A minibinder against a Bacillales transcriptional regulatory protein

The target is a transcriptional regulatory protein from Bacillales, or possibly one domain of it. Its site is a patch of helices and loops with a hydrophobic middle and charged edges.

Target sequence: MLKALVIEDDPMVSSINQKYLNSIELVECVGHARTGHEAMDLIATLRPDVILLDIFMPAMNGLELLREIRRKLIGVDVILITAADHPQIVEEAMRLGIIDYIIKPFDFARFRAAMETLKKRHCLFREHTNLNQQLIDSLHASKQKLSTGEPAAPPKGIDAVTLQMIREKLAASGTPPSAQDIADQLQLSRITARKYLEYMCETDEITLDLKYSAKGRPTKLYIYKGKM

Starting binder sequence: DREERVEEIFESIKDPDDRRFLQREFRYAKVYAESLAEISPGQSKQEIIEEIREIMDAHFEKHPIEANKKEIRRKLFAALLKMLKEALS

Predicted complex (target, then binder):
Amino acid sequence: MLKALVIEDDPMVSSINQKYLNSIELVECVGHARTGHEAMDLIATLRPDVILLDIFMPAMNGLELLREIRRKLIGVDVILITAADHPQIVEEAMRLGIIDYIIKPFDFARFRAAMETLKKRHCLFREHTNLNQQLIDSLHASKQKLSTGEPAAPPKGIDAVTLQMIREKLAASGTPPSAQDIADQLQLSRITARKYLEYMCETDEITLDLKYSAKGRPTKLYIYKGKM
Amino acid sequence: DREERVEEIFESIKDPDDRRFLQREFRYAKVYAESLAEISPGQSKQEIIEEIREIMDAHFEKHPIEANKKEIRRKLFAALLKMLKEALS
């Protein structure tokens, strides 16, 4: 069970992060903080495994909080949540050691991907096995992206990691899936799965087919063009 | 065509700083509302919409705006809730 602390001043983002955490198996939100003082107190008392840190909040200096966490040698993992408005600040945070960073606004699929990566890392190091280069490389999602030769960056609201997960499921499917089938397999909403599938249709990576159903509305099925 | 109507509302905002603030707020709210609907599969459409409204109301209390802009903000988020309601159908 991973214990997570949310450090976020905005009640909308804070509420969403808490709900996201509590919807993921073996992950629990143990609290939330709106100030640096409150965050340091809660880190000390709740002993979270991970903090979700929004660094670009005007009322909370999140970069200074990260510096203080590292200066005090507090062994907590950090996932940075950023607006991507200040790349130099993000670069400094990365040098201070973070597990992942997520650009706001983000959907549940991207958030879940970050949490699954953290769970994998935690499980690997807990086993106390000897490490080799292949094991270490498996922890870096960017290596898989580089080896696949992914095309130009997708538009806003489309996350490249989630897009690749959907692509892989489509390519592995023996029959054309519906948006609901993709949603179920990847634990996404139908709304989110449809958003990605429609984008992939617009870029001609997949094609749409219609299957009439007894429920009155035709079911949209998606056919992967992976033979290209 | 609700997205085009939302863009018309943004274009009606003459102060560029106000327009950018409301555009960012709407974009954040849209992504988060859609994602909350994603993680609430056992709830009714009405329950999901009401939860999102409560979260948005708390956000608005935290981030008050000038009275002359409150109606525009309300129109934008009413449009968001209608877009979400249609998507959940």
């Amino acid at each position: 069970m991973l214990k997570a602390l949310v450090i976020e001043d905005d009640p909308m983002v804070s509420s969403i992060n808490q709900k996201y955490l509590n919807s993921i198996e073996l992950v629990e939100c143990v609290g939330h903080a709106r100030t640096g003082h409150e965050a340091m107190d809660l880190i000390a008392t709740l002993r979270p495994d991970v903090i979700l840190l929004d660094i670009f909040m005007p009322a909370m200096n999140g970069l200074e909080l990260l510096r203080e966490i590292r200066r005090k040698l507090i062994g907590v993992d950090v996932i940075l949540i950023t607006a991507a408005d200040h790349p130099q600040i993000v670069e400094e945070a990365m040098r201070l050691g973070i597990i992942d960073y997520i650009i706001k606004p983000f959907d549940f699929a991207r958030f879940r991907a970050a949490m699954e990566t953290l769970k994998k890392r935690h499980c690997l190091f807990r086993e106390h096995t000897n490490l080799n280069q292949q094991l270490i490389d498996s922890l870096h999602a960017s290596k898989q992206k580089l080896s696949t030769g992914e095309p130009a960056a997708p538009p806003k609201g489309i996350d490249a990691v989630t897009l690749q997960m959907i692509r892989e499921k489509l390519a592995a499917s023996g029959t054309p899936p519906s948006a609901q089938d993709i949603a179920d397999q990847l634990q996404l909403s139908r709304i989110t799965a449809r958003k990605y599938l429609e984008y992939m249709c617009e870029t001609d990576e997949i094609t749409l087919d219609l299957k009439y159903s007894a429920k009155g509305r035709p079911t949209k099925l998606y056919i992967y063009k992976g033979k290209m | 065509d609700r997205e085009e109507r939302v863009e018309e509302i943004f274009e009606s905002i003459k102060d560029p700083d106000d327009r950018r603030f409301l555009q960012r707020e709407f974009r954040y709210a849209k992504v988060y509302a859609e994602s909350l609907a994603e993680i609430s599969p056992g709830q009714s459409k009405q329950e999901i919409i009401e939860e999102i409204r409560e979260i948005m109301d708390a956000h608005f209390e935290k981030h008050p705006i000038e009275a002359n802009k409150k109606e525009i903000r309300r129109k934008l988020f009413a449009a968001l809730l209608k877009m979400l309601k249609e998507a959940l159908s």

The 89-residue binder initially lays helix 2 across target M12, I16, Y20 and the loop from K104 to F108. Helix 3 meets target D10, P11, M12, S15 and K19, and helix 4 reaches target I191. All structures and binding effects here are computed estimates, which experiments would have to confirm. Each candidate is made from, and compared with, the best design so far, called the reference.

1. Y28Q+R74E. Binder Y28 rests against target K104 and P105, while R74 has no stable target contact. This variant is predicted to bind about as well as the reference, which stays. Q28 keeps P105 and trades K104 for target M12, suggesting that the ring is dispensable.

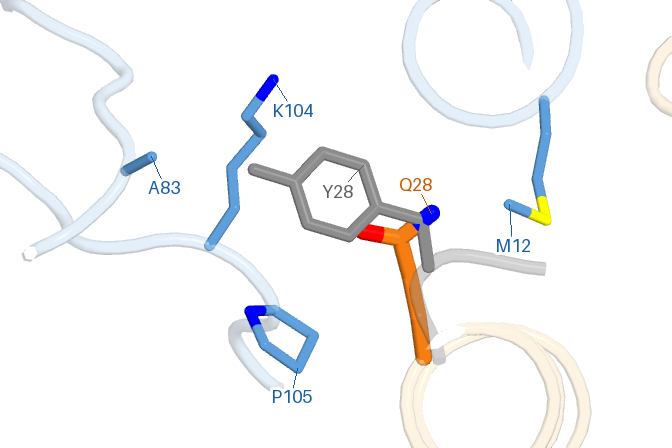
Y28Q near target M12, K104 and P105, with the old side chain gray, the new one orange and target residues blue. In every panel, a dashed line is a polar contact in that particular model; a bond that most other predictions lack is treated as absent in the text.

2. K75R. Binder K75, in helix 4, makes no lasting contact with the target. The computed result is essentially no change in affinity, and the change is dropped. R75 also finds no partner, which probably explains the result. Binder A58 settles against target P11 without evident benefit.

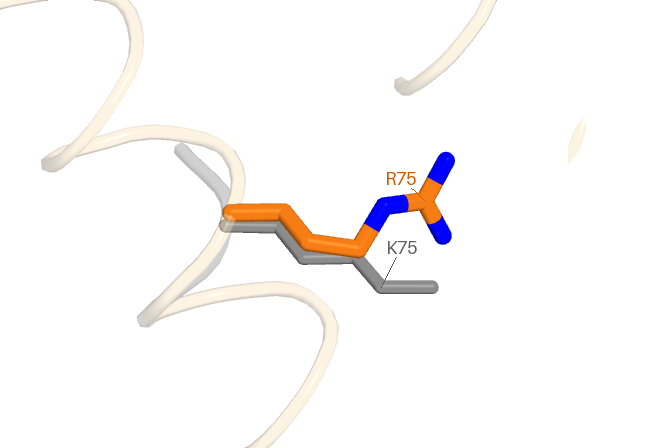
K75R, with no target residue close enough to be drawn.

3. R27D. Binder R27 lies against target P105, near the like charge of target K156. Introducing aspartate leaves predicted affinity about the same, so R27 stays. D27 has no persistent contact. Relief of repulsion may offset the lost packing, or neither may matter much.

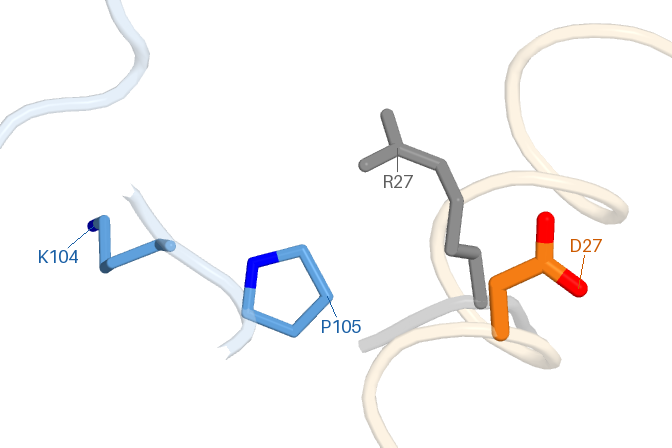
R27D beside target K104 and P105.

4. E38R+A58V. Binder E38 contacts target F108, L188 and S189, and hydrogen-bonds to T192 and the S189 backbone. Binder A58 grazes target P11. This candidate is predicted to be a far weaker binder and is discarded. It cannot be placed reliably on the target. Replacing a hydrogen-bond acceptor with a long, positive donor is a plausible cause, though valine may contribute.

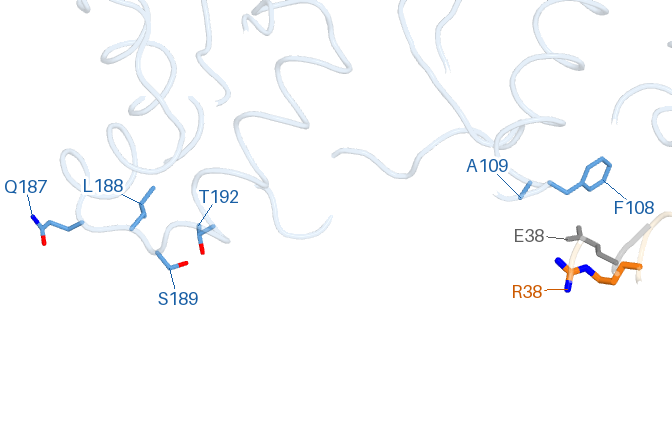
E38R among target F108, L188, S189 and T192.

5. A29F+A87L. Binder A29 just reaches target M12, and A87 sits against target I191. Modelled against the target, the pair gives no real change in affinity and is not kept. F29 and binder Y28 now contact M12, and L87 retains I191. Binder Y32 loses target V13 and H59 loses its hydrogen bond to target D10, so gains and losses may cancel.

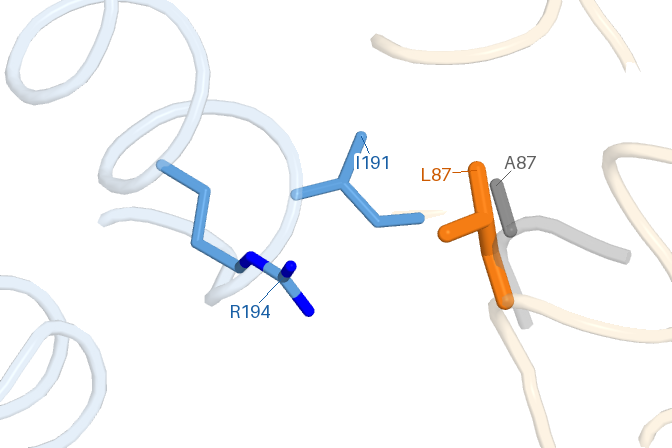
A87L beside target I191 and R194.

6. Y32H+K62V. Binder Y32 nestles among target M12, V13, I16, P105 and F106, while K62 touches target P11. These changes sharply decrease predicted affinity, and the reference stands. No dependable bound structure emerges. A smaller, more polar histidine probably fills the hydrophobic patch poorly, but its effect cannot be separated from that of K62V.

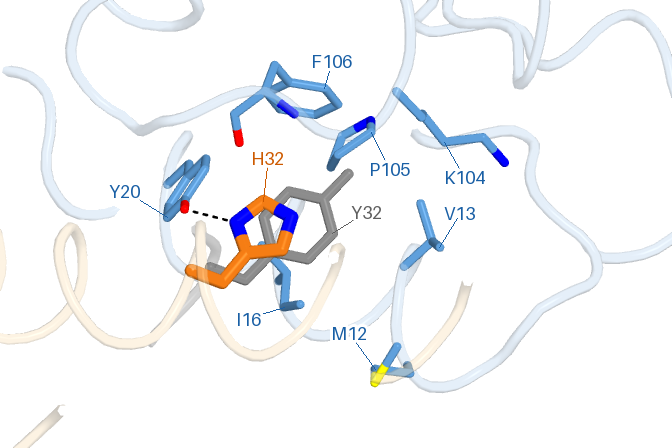
Y32H among target M12, V13, I16, P105 and F106.

7. S35G. Binder S35 presses against target Y20 and hydrogen-bonds to it and to the target F108 backbone. The variant is a stronger binder in the prediction and becomes the reference. G35 only brushes those residues, while binder I55 gains target K19. Since the gain comes despite lost hydrogen bonds, removing the side chain may let helix 2 seat more comfortably.

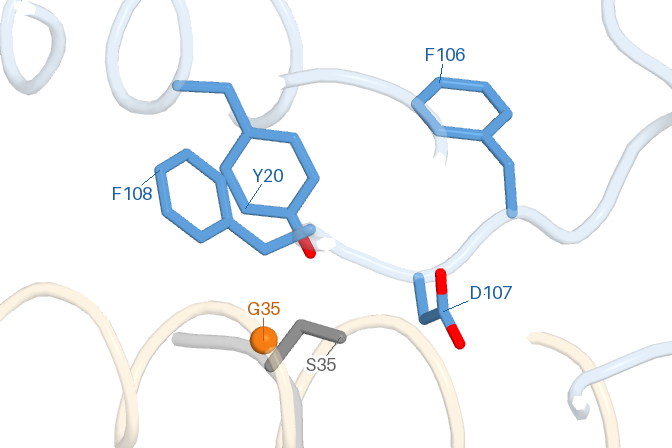
S35G beside target Y20, F106, D107 and F108.

8. V31I+G35I. Binder V31 lies along target P105, F106 and D107, and G35 skims target Y20 and F108. The computed outcome is a large loss in affinity, so neither change is kept. The binding geometry is uncertain. Branched isoleucine at 35 would plausibly crowd a spot that prefers glycine to serine, although V31I also adds bulk.

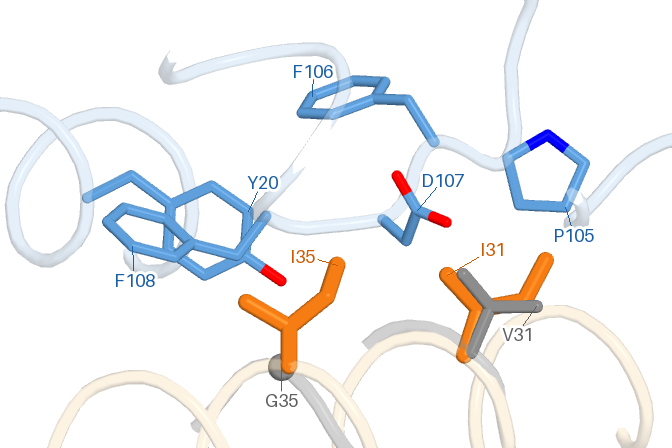
V31I+G35I laid onto the earlier design's pose, near target Y20 and P105 to F108.

9. Y28Q+I39V. Binder Y28 contacts target K104 and P105, and I39 contacts target K19, Y20, S23 and F108. Introducing both increases predicted affinity, and both carry forward. Q28 meets target M12 and P105, and V39 keeps all but K19. Binder E51 and I55 also lose packing against K19, as R27 does against P105. Y28Q was in a neutral pair earlier, hinting that the smaller valine improves the fit, but that comparison preceded G35.

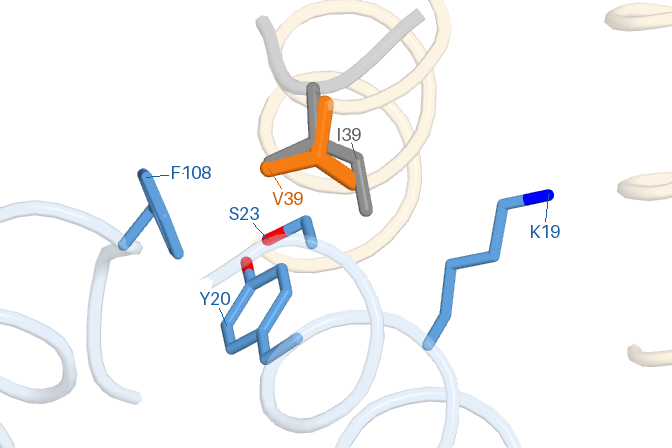
I39V among target K19, Y20, S23 and F108.

10. Y32R+A58L. Binder Y32 covers target M12, I16, P105 and F106, and A58 touches target P11. This variant is expected to bind far more weakly than the reference and is set aside. Its position on the target is unresolved. Burying arginine's charge among nonpolar groups is probably costly, and leucine may also crowd P11.

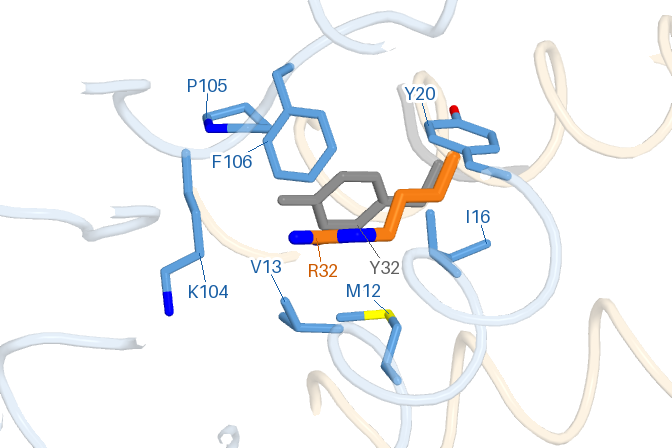
Y32R laid onto the earlier design's pose, among target M12, I16, P105 and F106.

11. R27H+K62Y. Binder R27 now only grazes target P105, and K62 leans on target P11. The pair yields a predicted gain in affinity and becomes the reference. H27 restores packing against P105, while Y62 spreads over target D9, D10 and P11 and hydrogen-bonds to D9. A ring tipped with a hydroxyl seems suited to this proline and its acidic neighbors, though either change could supply the gain.

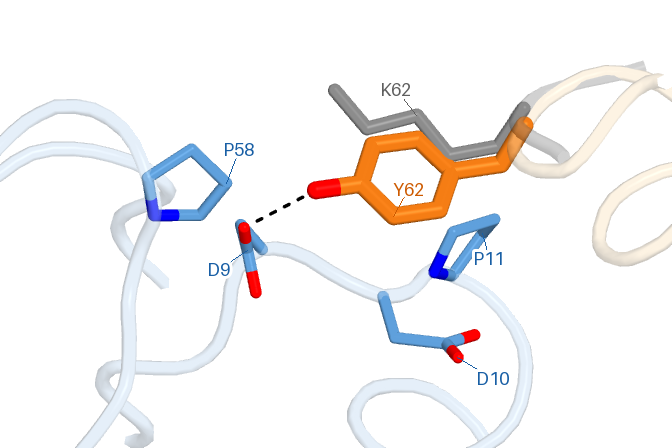
K62Y beside target D9, D10, P11 and P58.

12. Y32A. Binder Y32 still spans target M12, I16, P105 and F106. Introducing alanine greatly decreases predicted affinity, so tyrosine stays. A32 reaches only I16. This lone change isolates the position, and suggests that the ring matters because it bridges the target's helix and loop.

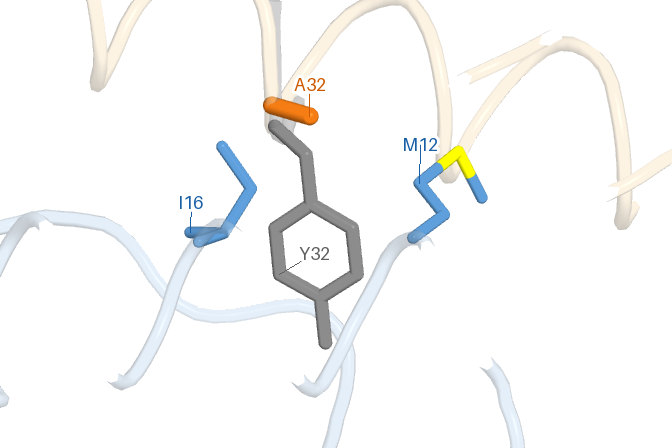
Y32A near target M12 and I16, with the old binder laid onto the new pose.

13. V39A+E51R. In the current reference, binder V39 touches target Y20, S23, F108 and, once again, K19, with which binder E51 forms a salt bridge. The candidate is modelled as a much weaker binder and is dropped. There is no trustworthy complex to inspect. Alanine may leave a hydrophobic gap, arginine may repel K19, or both.

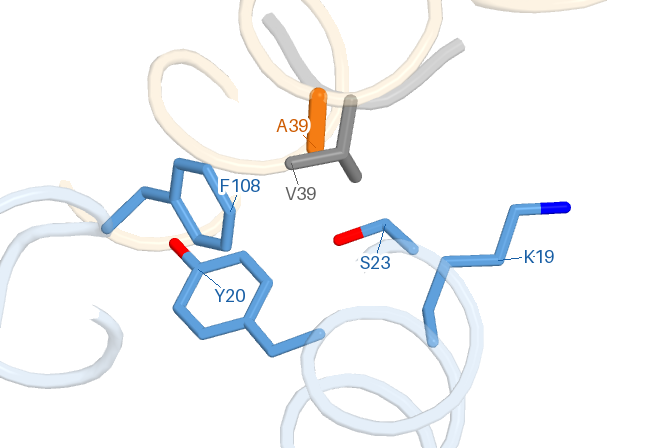
V39A laid onto the earlier design's pose, near target K19, Y20, S23 and F108.

14. H59K. Binder H59 hydrogen-bonds to target D10 and rests on target M12. The prediction is a large loss in affinity, and histidine stays. K59 keeps M12 and forms a salt bridge with D10, but binder I55 loses target S15, A58 loses target P11, and Y62 loses its hydrogen bond to target D9. Binder E25 also comes near the like charge of D10. Lysine apparently unsettles helix 3 more than its salt bridge can repay.

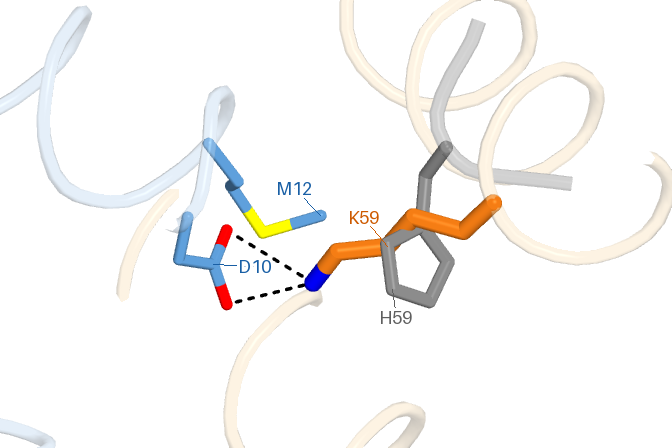
H59K beside target D10 and M12, with the old binder laid onto the new pose.

15. E51Q+H63Y. Binder E51 pairs with the charge of target K19, and loop residue H63 hydrogen-bonds to target D10. Introducing both leaves computed affinity about unchanged, and the reference holds. Q51 scarcely reaches K19, and Y63 only brushes target D10 and P58. Both original polar interactions therefore look expendable, perhaps because water competes for them.

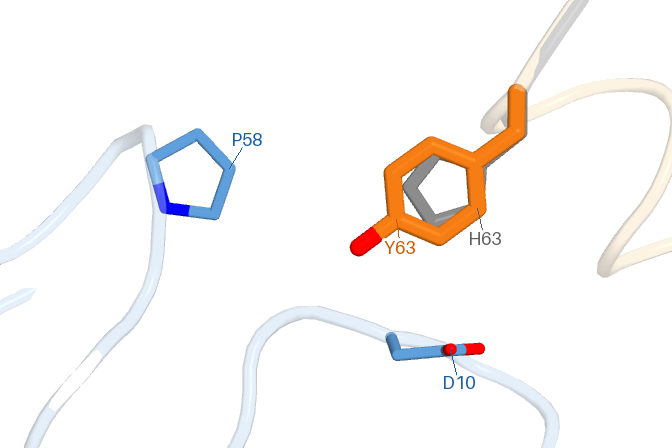
H63Y near target D10 and P58, with the old binder laid onto the new pose.

16. R5E+A29Q+A37I. Binder A29 lightly touches target M12, while R5 and A37 have no consistent target contact. This variant is predicted to bind more strongly than the reference and replaces it. Q29 lies against M12, I37 reaches target I191, and binder V31 regains target D107. E5 has no stable partner. Broader packing is the likely reason, though no single change can take the credit.

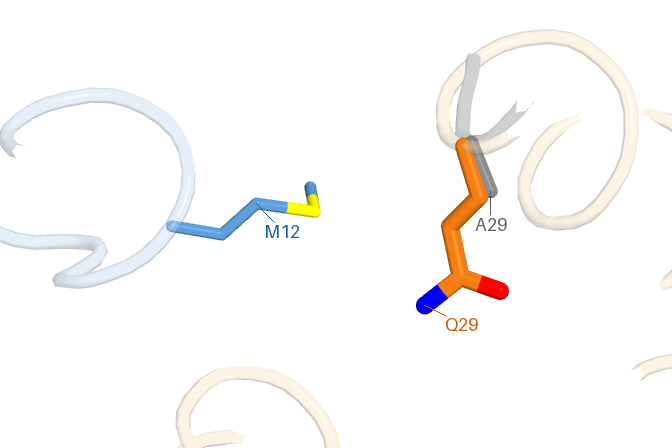
A29Q beside target M12, with the old binder laid onto the new pose.

The best design overall is candidate 16, which carries R5E+R27H+Y28Q+A29Q+S35G+A37I+I39V+K62Y. It is predicted to bind far better than the start, and its interface is modelled with confidence.

Final binder sequence: DREEEVEEIFESIKDPDDRRFLQREFHQQKVYAEGLIEVSPGQSKQEIIEEIREIMDAHFEYHPIEANKKEIRRKLFAALLKMLKEALS

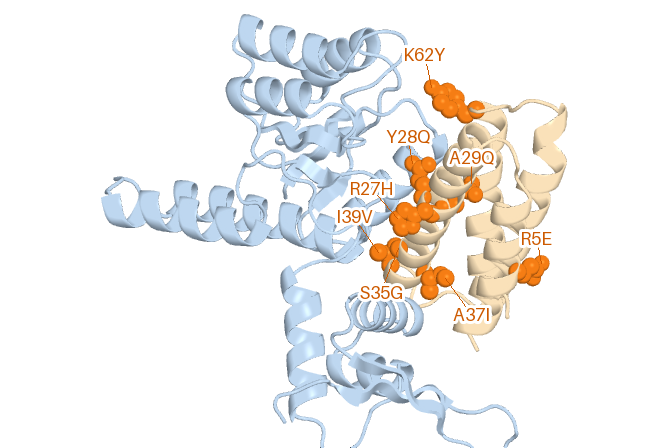
The whole final complex, with the target pale blue, the binder pale orange and side chains that differ from the start as orange spheres.

The predictions favor a binder whose helix 2 fits closely over the target's hydrophobic patch. Single changes give the clearest evidence: tyrosine at binder position 32 to span target M12, I16, P105 and F106, glycine at 35 opposite target Y20, and histidine at 59 against target D10 and M12.

Combined changes suggest, less firmly, keeping glutamate at binder position 38 to hydrogen-bond with target T192, valines at 31 and 39, and a small alanine at 58. Around this center, the favored design sets H27 on target P105, Q28 and Q29 on target M12, I37 on target I191, and Y62 over target D9 to P11. The salt bridge from binder E51 appears optional, and changes at 74 and 75 show no benefit.

The predictions argue against alanine at binder position 32 and lysine at 59. From paired changes alone, they also caution against histidine or arginine at 32, added bulk at 31, 35 or 58, alanine at 39, and positive charge at 38 or 51.